Researcher: How can a small helical protein grip a surface that mixes alanines and exposed tyrosines with polar side chains that would otherwise bond to water? That is the problem on this Campylobacter beta-lactamase.

The target sequence is: MRAVSRGEWANAVQYFTAACYNYNDNEAGSCKELGVIYEYGKGGAGPQRVKKNDALSKQAYAQCCKKSGGLMRECCKKVGK

The starting 85-residue minibinder is: MSREEVRRNLRRILESLLRYLEENGDTVLDPVRELLANAAENLRAIAKGSGDEESAETVISALRAAAEGDSPGEVKEKIREALRR

Modelled complex:
């Protein structure tokens, strides 16, 4: 959230990607944040822009659903579960 | 974000993608290639904002090379090469 509060979207994506795919951590919230960023795109035309990417969004929501054991319903619904 | 944090996050990403390919093979090749290409794009943006563009170019090139691998084996090999840096 630190990079997001400063509008540093590329930094935020790097942080959330590392956290979402971390083997030693079942924290699903970073995956949800990543899914939202890719679903909508963030940062407009700025230097920290992250373009919308539906494939990466669905992948992040799938990881969110998996890491939460199916309990984060908003993530699971995004991927038909 | 410090240069050290950026490199640490990237290493974690690469280690995880390597395991993803090892566990799933061809079925995740395109998703992994997309994550690698996006990692390169994000790193370029990060480096531009912090003035680290020269030092980042070698890593960006390695990520792009891995994203262009023709098979799970080639992509894994390129990820391993990037991790040895």

Modeller: All structures and binding changes here are computed predictions, not laboratory measurements. The binder's first helix lies along target Q14, T17, A18 and Y21, and its second reaches A10, Y38 and L56. Each design is compared with the reference, the best so far. Edited residues always belong to the binder, and the partners they touch to the target.

Researcher: Take I13→A, E23→R and A45→G. I13 rests against T17 and A18, E23 has no steady partner, and A45 grazes A10, P47 and Q48. Where does this land in the predictions?

Modeller: Far below the reference, with no reliable placement on the target. Less hydrophobic contact and a more flexible helix could both contribute, but the edits can't be separated.

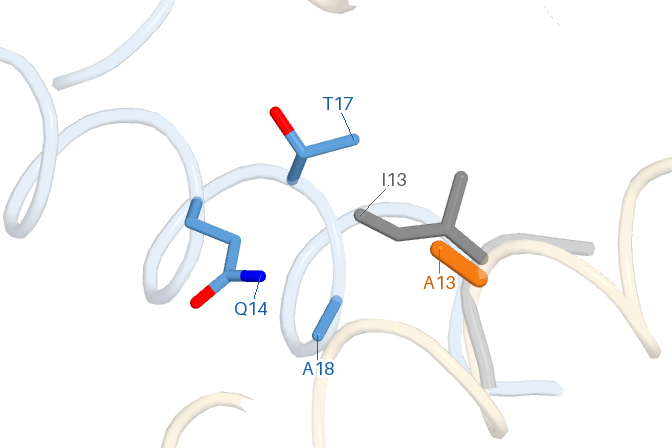
I13→A near target Q14, T17 and A18, laid onto the earlier pose, with the old side chain gray, the new orange and the target blue. These views use one predicted model apiece and draw its polar contacts as dashes; the text goes by what most predictions agree on, which may be fewer bonds.

Researcher: Do A45→E and I46→A leave predicted affinity intact? I46 sits against A10, N11 and Q14, next to A45's light contacts.

Modeller: No, it drops sharply, and the pose is uncertain. Alanine probably cannot fill isoleucine's space, and glutamate may fit poorly beside the target loop.

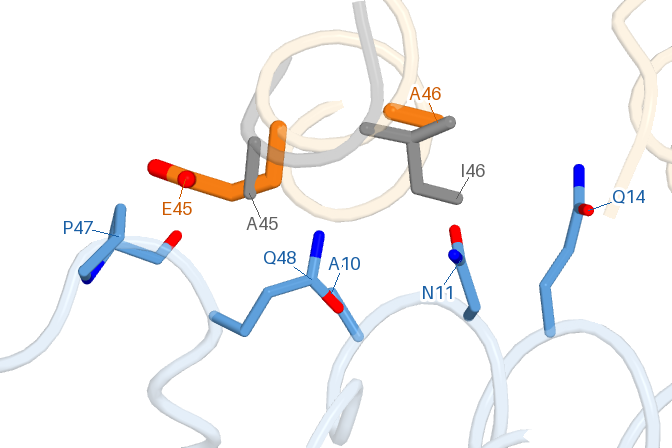
I46→A and A45→E near target A10, N11, Q14, P47 and Q48, laid onto the earlier pose.

Researcher: Evaluate P31→L with E34→D. P31 brushes Q59, while E34 hydrogen-bonds to N53 and lies against L56.

Modeller: A much better binder in the prediction, and the new reference. L31 settles against Q59, and binder Y20 gains Y21, Y23 and a hydrogen bond to Q63. D34 loses the N53 bond, so leucine, with more hydrophobic surface and better helix compatibility than proline, seems the likelier contributor.

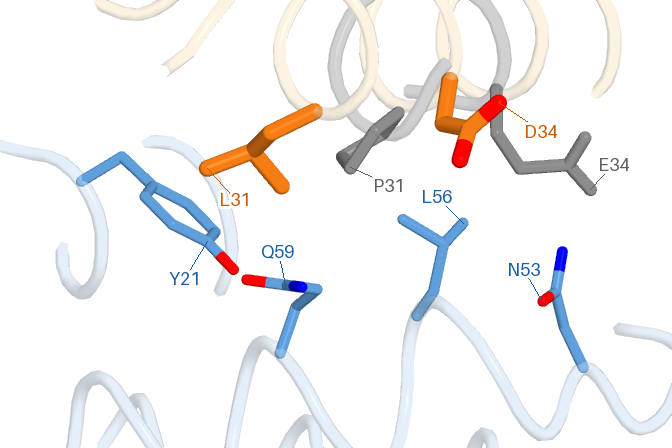
P31→L and E34→D with target Y21, N53, L56 and Q59.

Researcher: Where is R12→N with E23→R predicted to land? R12 contacts A18, and E23 now contacts target Y23.

Modeller: Above the reference, so both carry forward. N12 only skims A18, R23 keeps the tyrosine contact, and binder S16 moves its hydrogen bond from Y21's backbone to A18's. Arginine suits aromatic rings, though the helix's resettling may matter too.

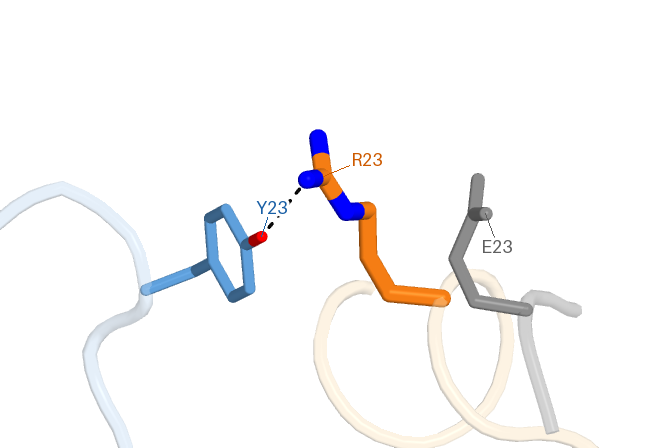
E23→R with target Y23.

Researcher: Does predicted affinity survive I13→Y, R23→F and L35→Y? I13 meets Q14, T17 and A18, R23 meets Y23, and L35 meets Y21 and L56.

Modeller: No, it falls steeply, and no dependable pose emerges. Tyrosines may be too bulky where 13 and 35 already fit closely.

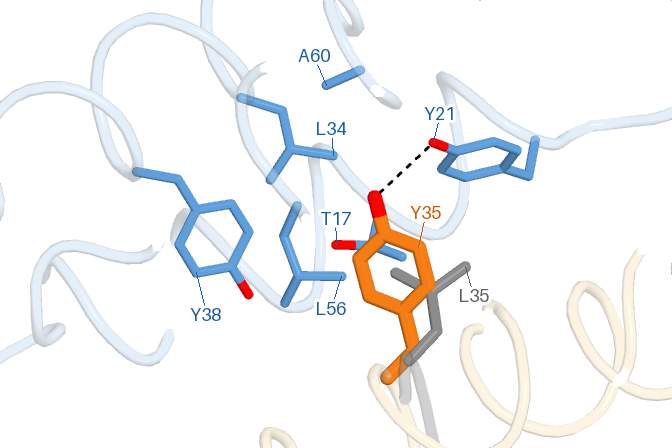
L35→Y with target T17, Y21, Y38 and L56.

Researcher: How would you judge N12→R, N38→V and A56→N? N12 grazes A18, N38 hydrogen-bonds to target Y38 and touches L56, and A56 has no steady partner.

Modeller: A far worse predicted binder. Contacts at 12 and 56 are unchanged. V38 keeps both neighbours but cannot make the hydrogen bond, a plausible cost.

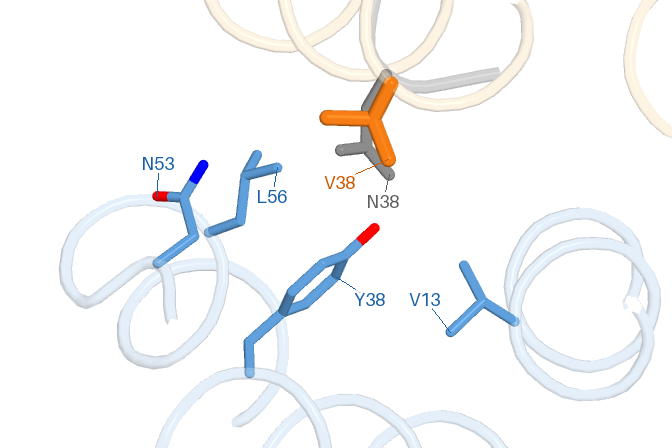
N38→V with target V13, Y38, N53 and L56.

Researcher: Where do the predictions put D34→E, L43→Y and A45→G? The old residues lightly touch L56, Q14 and P47, respectively.

Modeller: Above the reference, which they replace. The longer E34 regains N53 and fuller contact with L56, and binder E41 forms a salt bridge with K51. Y43 and G45 remain marginal, so those polar links may explain the gain.

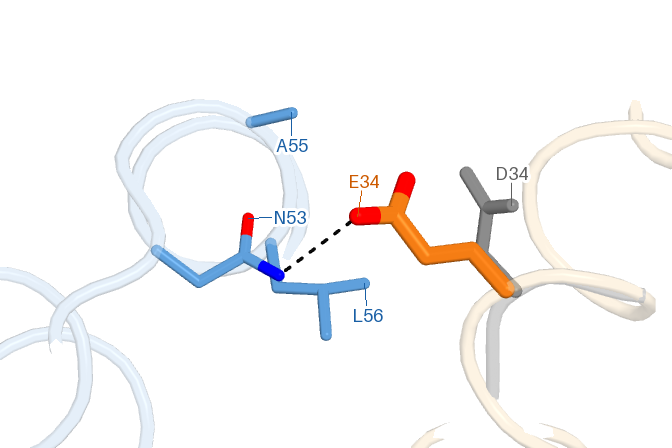
D34→E with target N53, A55 and L56.

Researcher: Is predicted affinity preserved with N12→M, N38→V and R84→A? N12 brushes A18, N38 bonds to Y38, and R84 has no regular contact.

Modeller: No, it drops heavily. M12 adds contact with Q14, Y15 and A18, but the Y38 bond disappears, as do backbone-mediated bonds to E8 and Q14. Two large losses with valine suggest N38 matters, although neither isolates it.

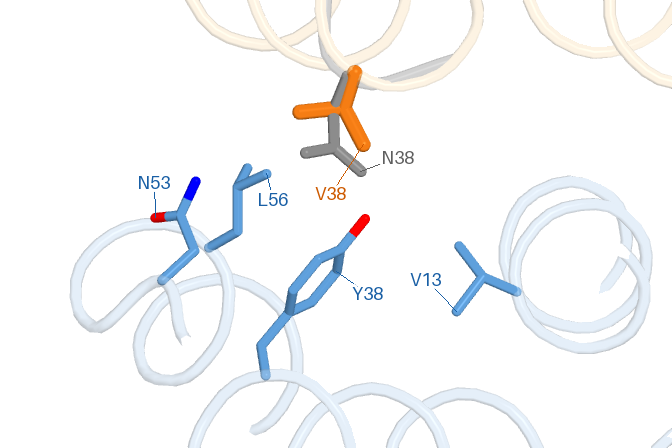
N38→V with target V13, Y38, N53 and L56.

Researcher: Assess M1→S, I13→A and L63→V. Binder M1 touches N11 and makes a backbone hydrogen bond with E8, I13 meets Q14, T17 and A18, and L63 has no steady partner.

Modeller: A better predicted binder, and the new reference. S1 adds a hydrogen bond to E8, binder E5 pairs with R6 despite nearby E8, and binder N9 bonds to N11. A13 retains T17 and A18, perhaps letting the helix sit closer. All three edits of the first design are now in the reference, so their effect appears to depend on context.

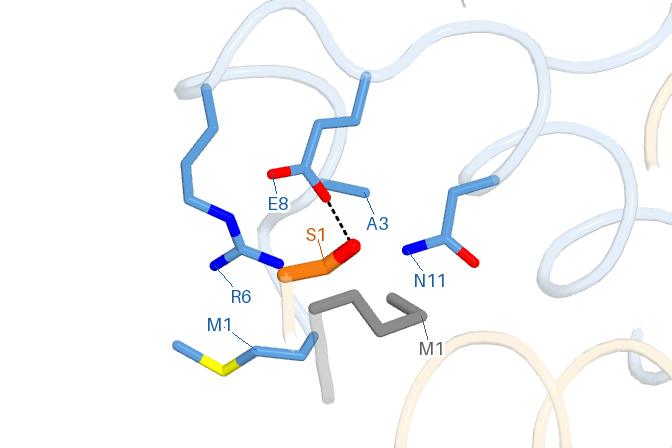
M1→S with target R6, E8 and N11.

Researcher: Where are V6→L and E41→P expected to land? V6 grazes N11, and E41 forms the K51 salt bridge.

Modeller: Far below the reference. L6 presses against N11, but P41 loses K51, and hydrogen bonds to E8, Q14 and P47 go too. Proline removes the charge and probably distorts the second helix.

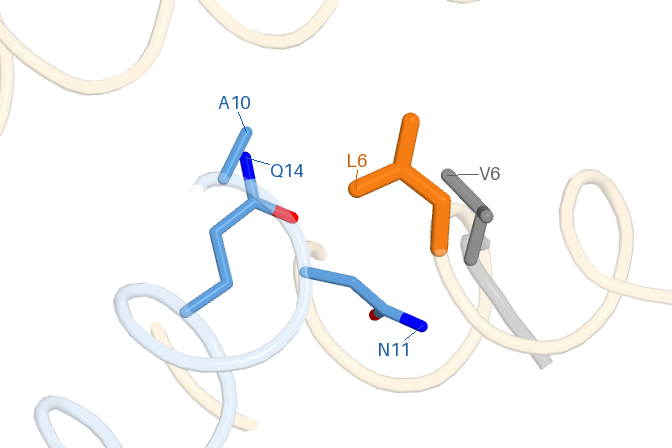
V6→L with target A10, N11 and Q14.

Researcher: Does predicted affinity hold with S16→D and R19→V? S16 bonds to A18's backbone, and R19 leans on Y23.

Modeller: No, it falls a long way. V19 still touches Y23, while D16 touches A18 and N22 without the bond. A likely reason is that aspartate cannot donate to a backbone carbonyl as serine can.

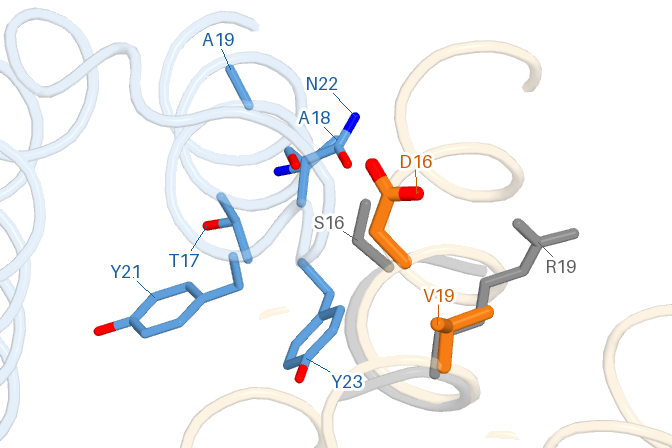
S16→D and R19→V with target A18, Y21, N22 and Y23.

Researcher: Evaluate E5→D, Y20→R and G45→A. E5 links to R6 and N11, Y20 rests against Y21, and G45 skims P47.

Modeller: A worse predicted binder. R20 gains a bond to Y21's backbone, but D5 loses both links, and binder L17 leaves T17 and Y21. Aspartate is probably too short, and losing the ring may loosen the packing.

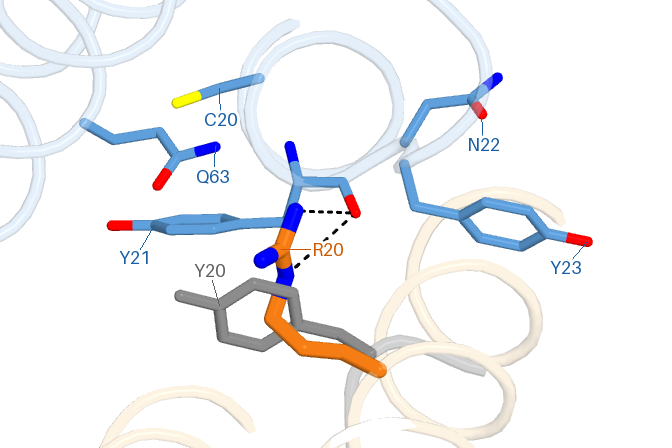
Y20→R with target Y21, N22, Y23 and Q63.

Researcher: Where does V6→L with S16→Y rank in the predictions? V6 brushes N11, and S16 holds A18's backbone.

Modeller: Far below the reference. L6 again meets N11. Y16 reaches N22 but loses the backbone bond, while binder A13 loses A18 and R19 loses Y23. The ring may wedge the helix away.

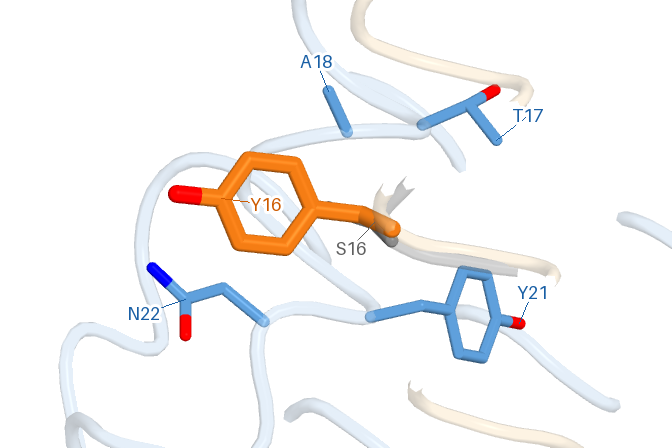
S16→Y with target T17, A18, Y21 and N22.

Researcher: Do S1→H and N42→Y maintain predicted affinity? S1 bonds to E8, and N42 sits against A10.

Modeller: No, it drops greatly, and the binder's position becomes uncertain. Tyrosine may crowd A10, or histidine may disrupt the E8 bonding.

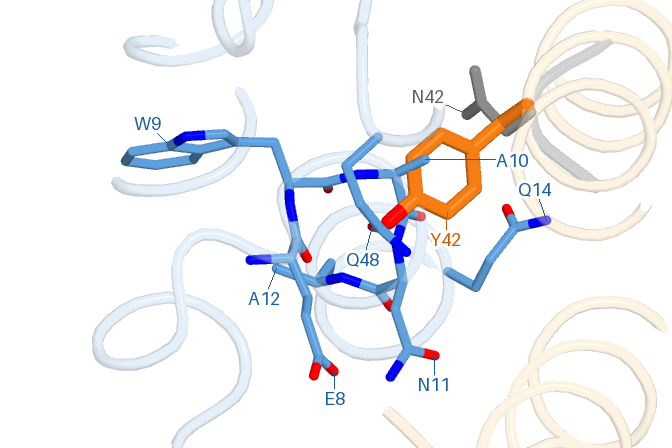
N42→Y near target A10, N11, Q14 and Q48, laid onto the earlier pose.

Researcher: What is the verdict on R19→W, L31→V and N42→W? R19 contacts Y23, L31 contacts Y21 and Q59, and N42 contacts A10.

Modeller: A much worse predicted binder. W19 adds Y21 and N22, and W42 adds Q14 and a bond to N11. Yet V31 loses Y21, and the R6 salt bridge and one E8 bond vanish. The large rings may gain contacts by displacing the binder.

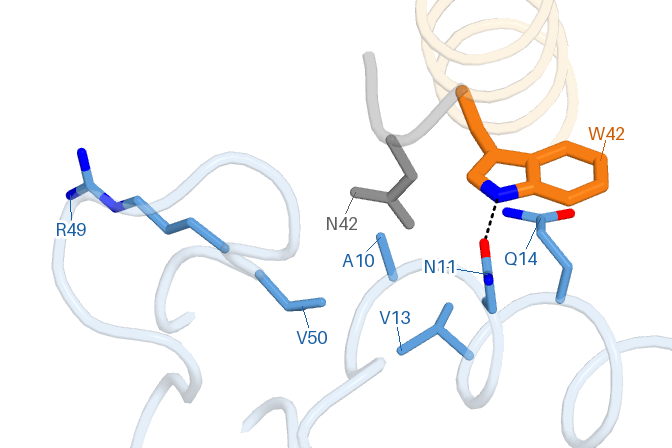
N42→W with target A10, N11, V13 and Q14.

Researcher: Where are L17→V, Y20→K and L31→Y predicted to land? All three old residues touch Y21, with L17 also on T17 and L31 on Q59.

Modeller: Far below the reference, without a trustworthy pose. Together they probably dismantle the hydrophobic cradle around Y21.

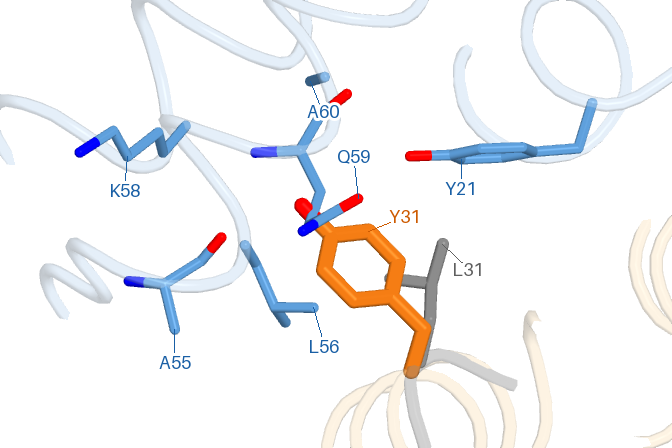
L31→Y near target Y21, L56 and Q59, laid onto the earlier pose.

Researcher: Which design is best overall?

Modeller: The one that introduced S1, A13 and V63, and also carries N12, R23, L31, Y43 and G45. It is predicted to bind far better than the start, with a confidently modelled interface.

Its sequence is: SSREEVRRNLRNALESLLRYLERNGDTVLDLVRELLANAAENYRGIAKGSGDEESAETVISAVRAAAEGDSPGEVKEKIREALRR

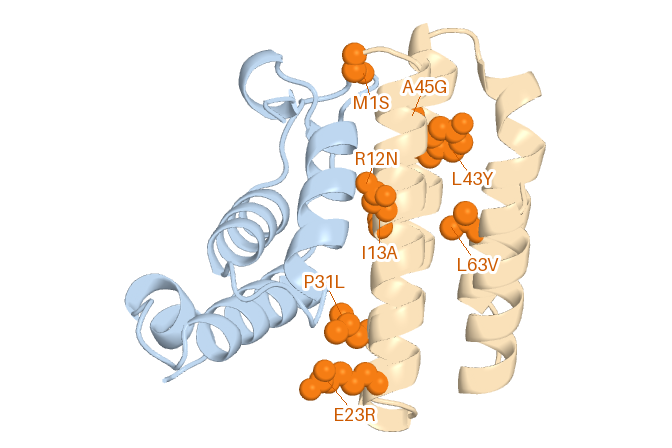
The final complex, with the target pale blue, the binder pale orange and side chains that differ from the start as orange spheres.

Researcher: What does this target want from a binder?

Modeller: The predictions favor a fitted hydrophobic core, with binder L17, Y20, L31 and L35 around target Y21, and I46 against A10 and N11. Small residues at 13 and 16 suit the surface at A18, with serine bonding to its backbone, and arginines at 19 and 23 flank target Y23.

They also favor polar partners of the right length: binder S1 for E8, E5 for R6, E34 for N53, N38 for Y38 and E41 for K51. They argue against aromatic bulk at 13, 16, 35 and 42, valine at 38 and proline at 41. Because edits always came in groups, these preferences are inferences, best supported where losses recur, at 16, 38 and 42.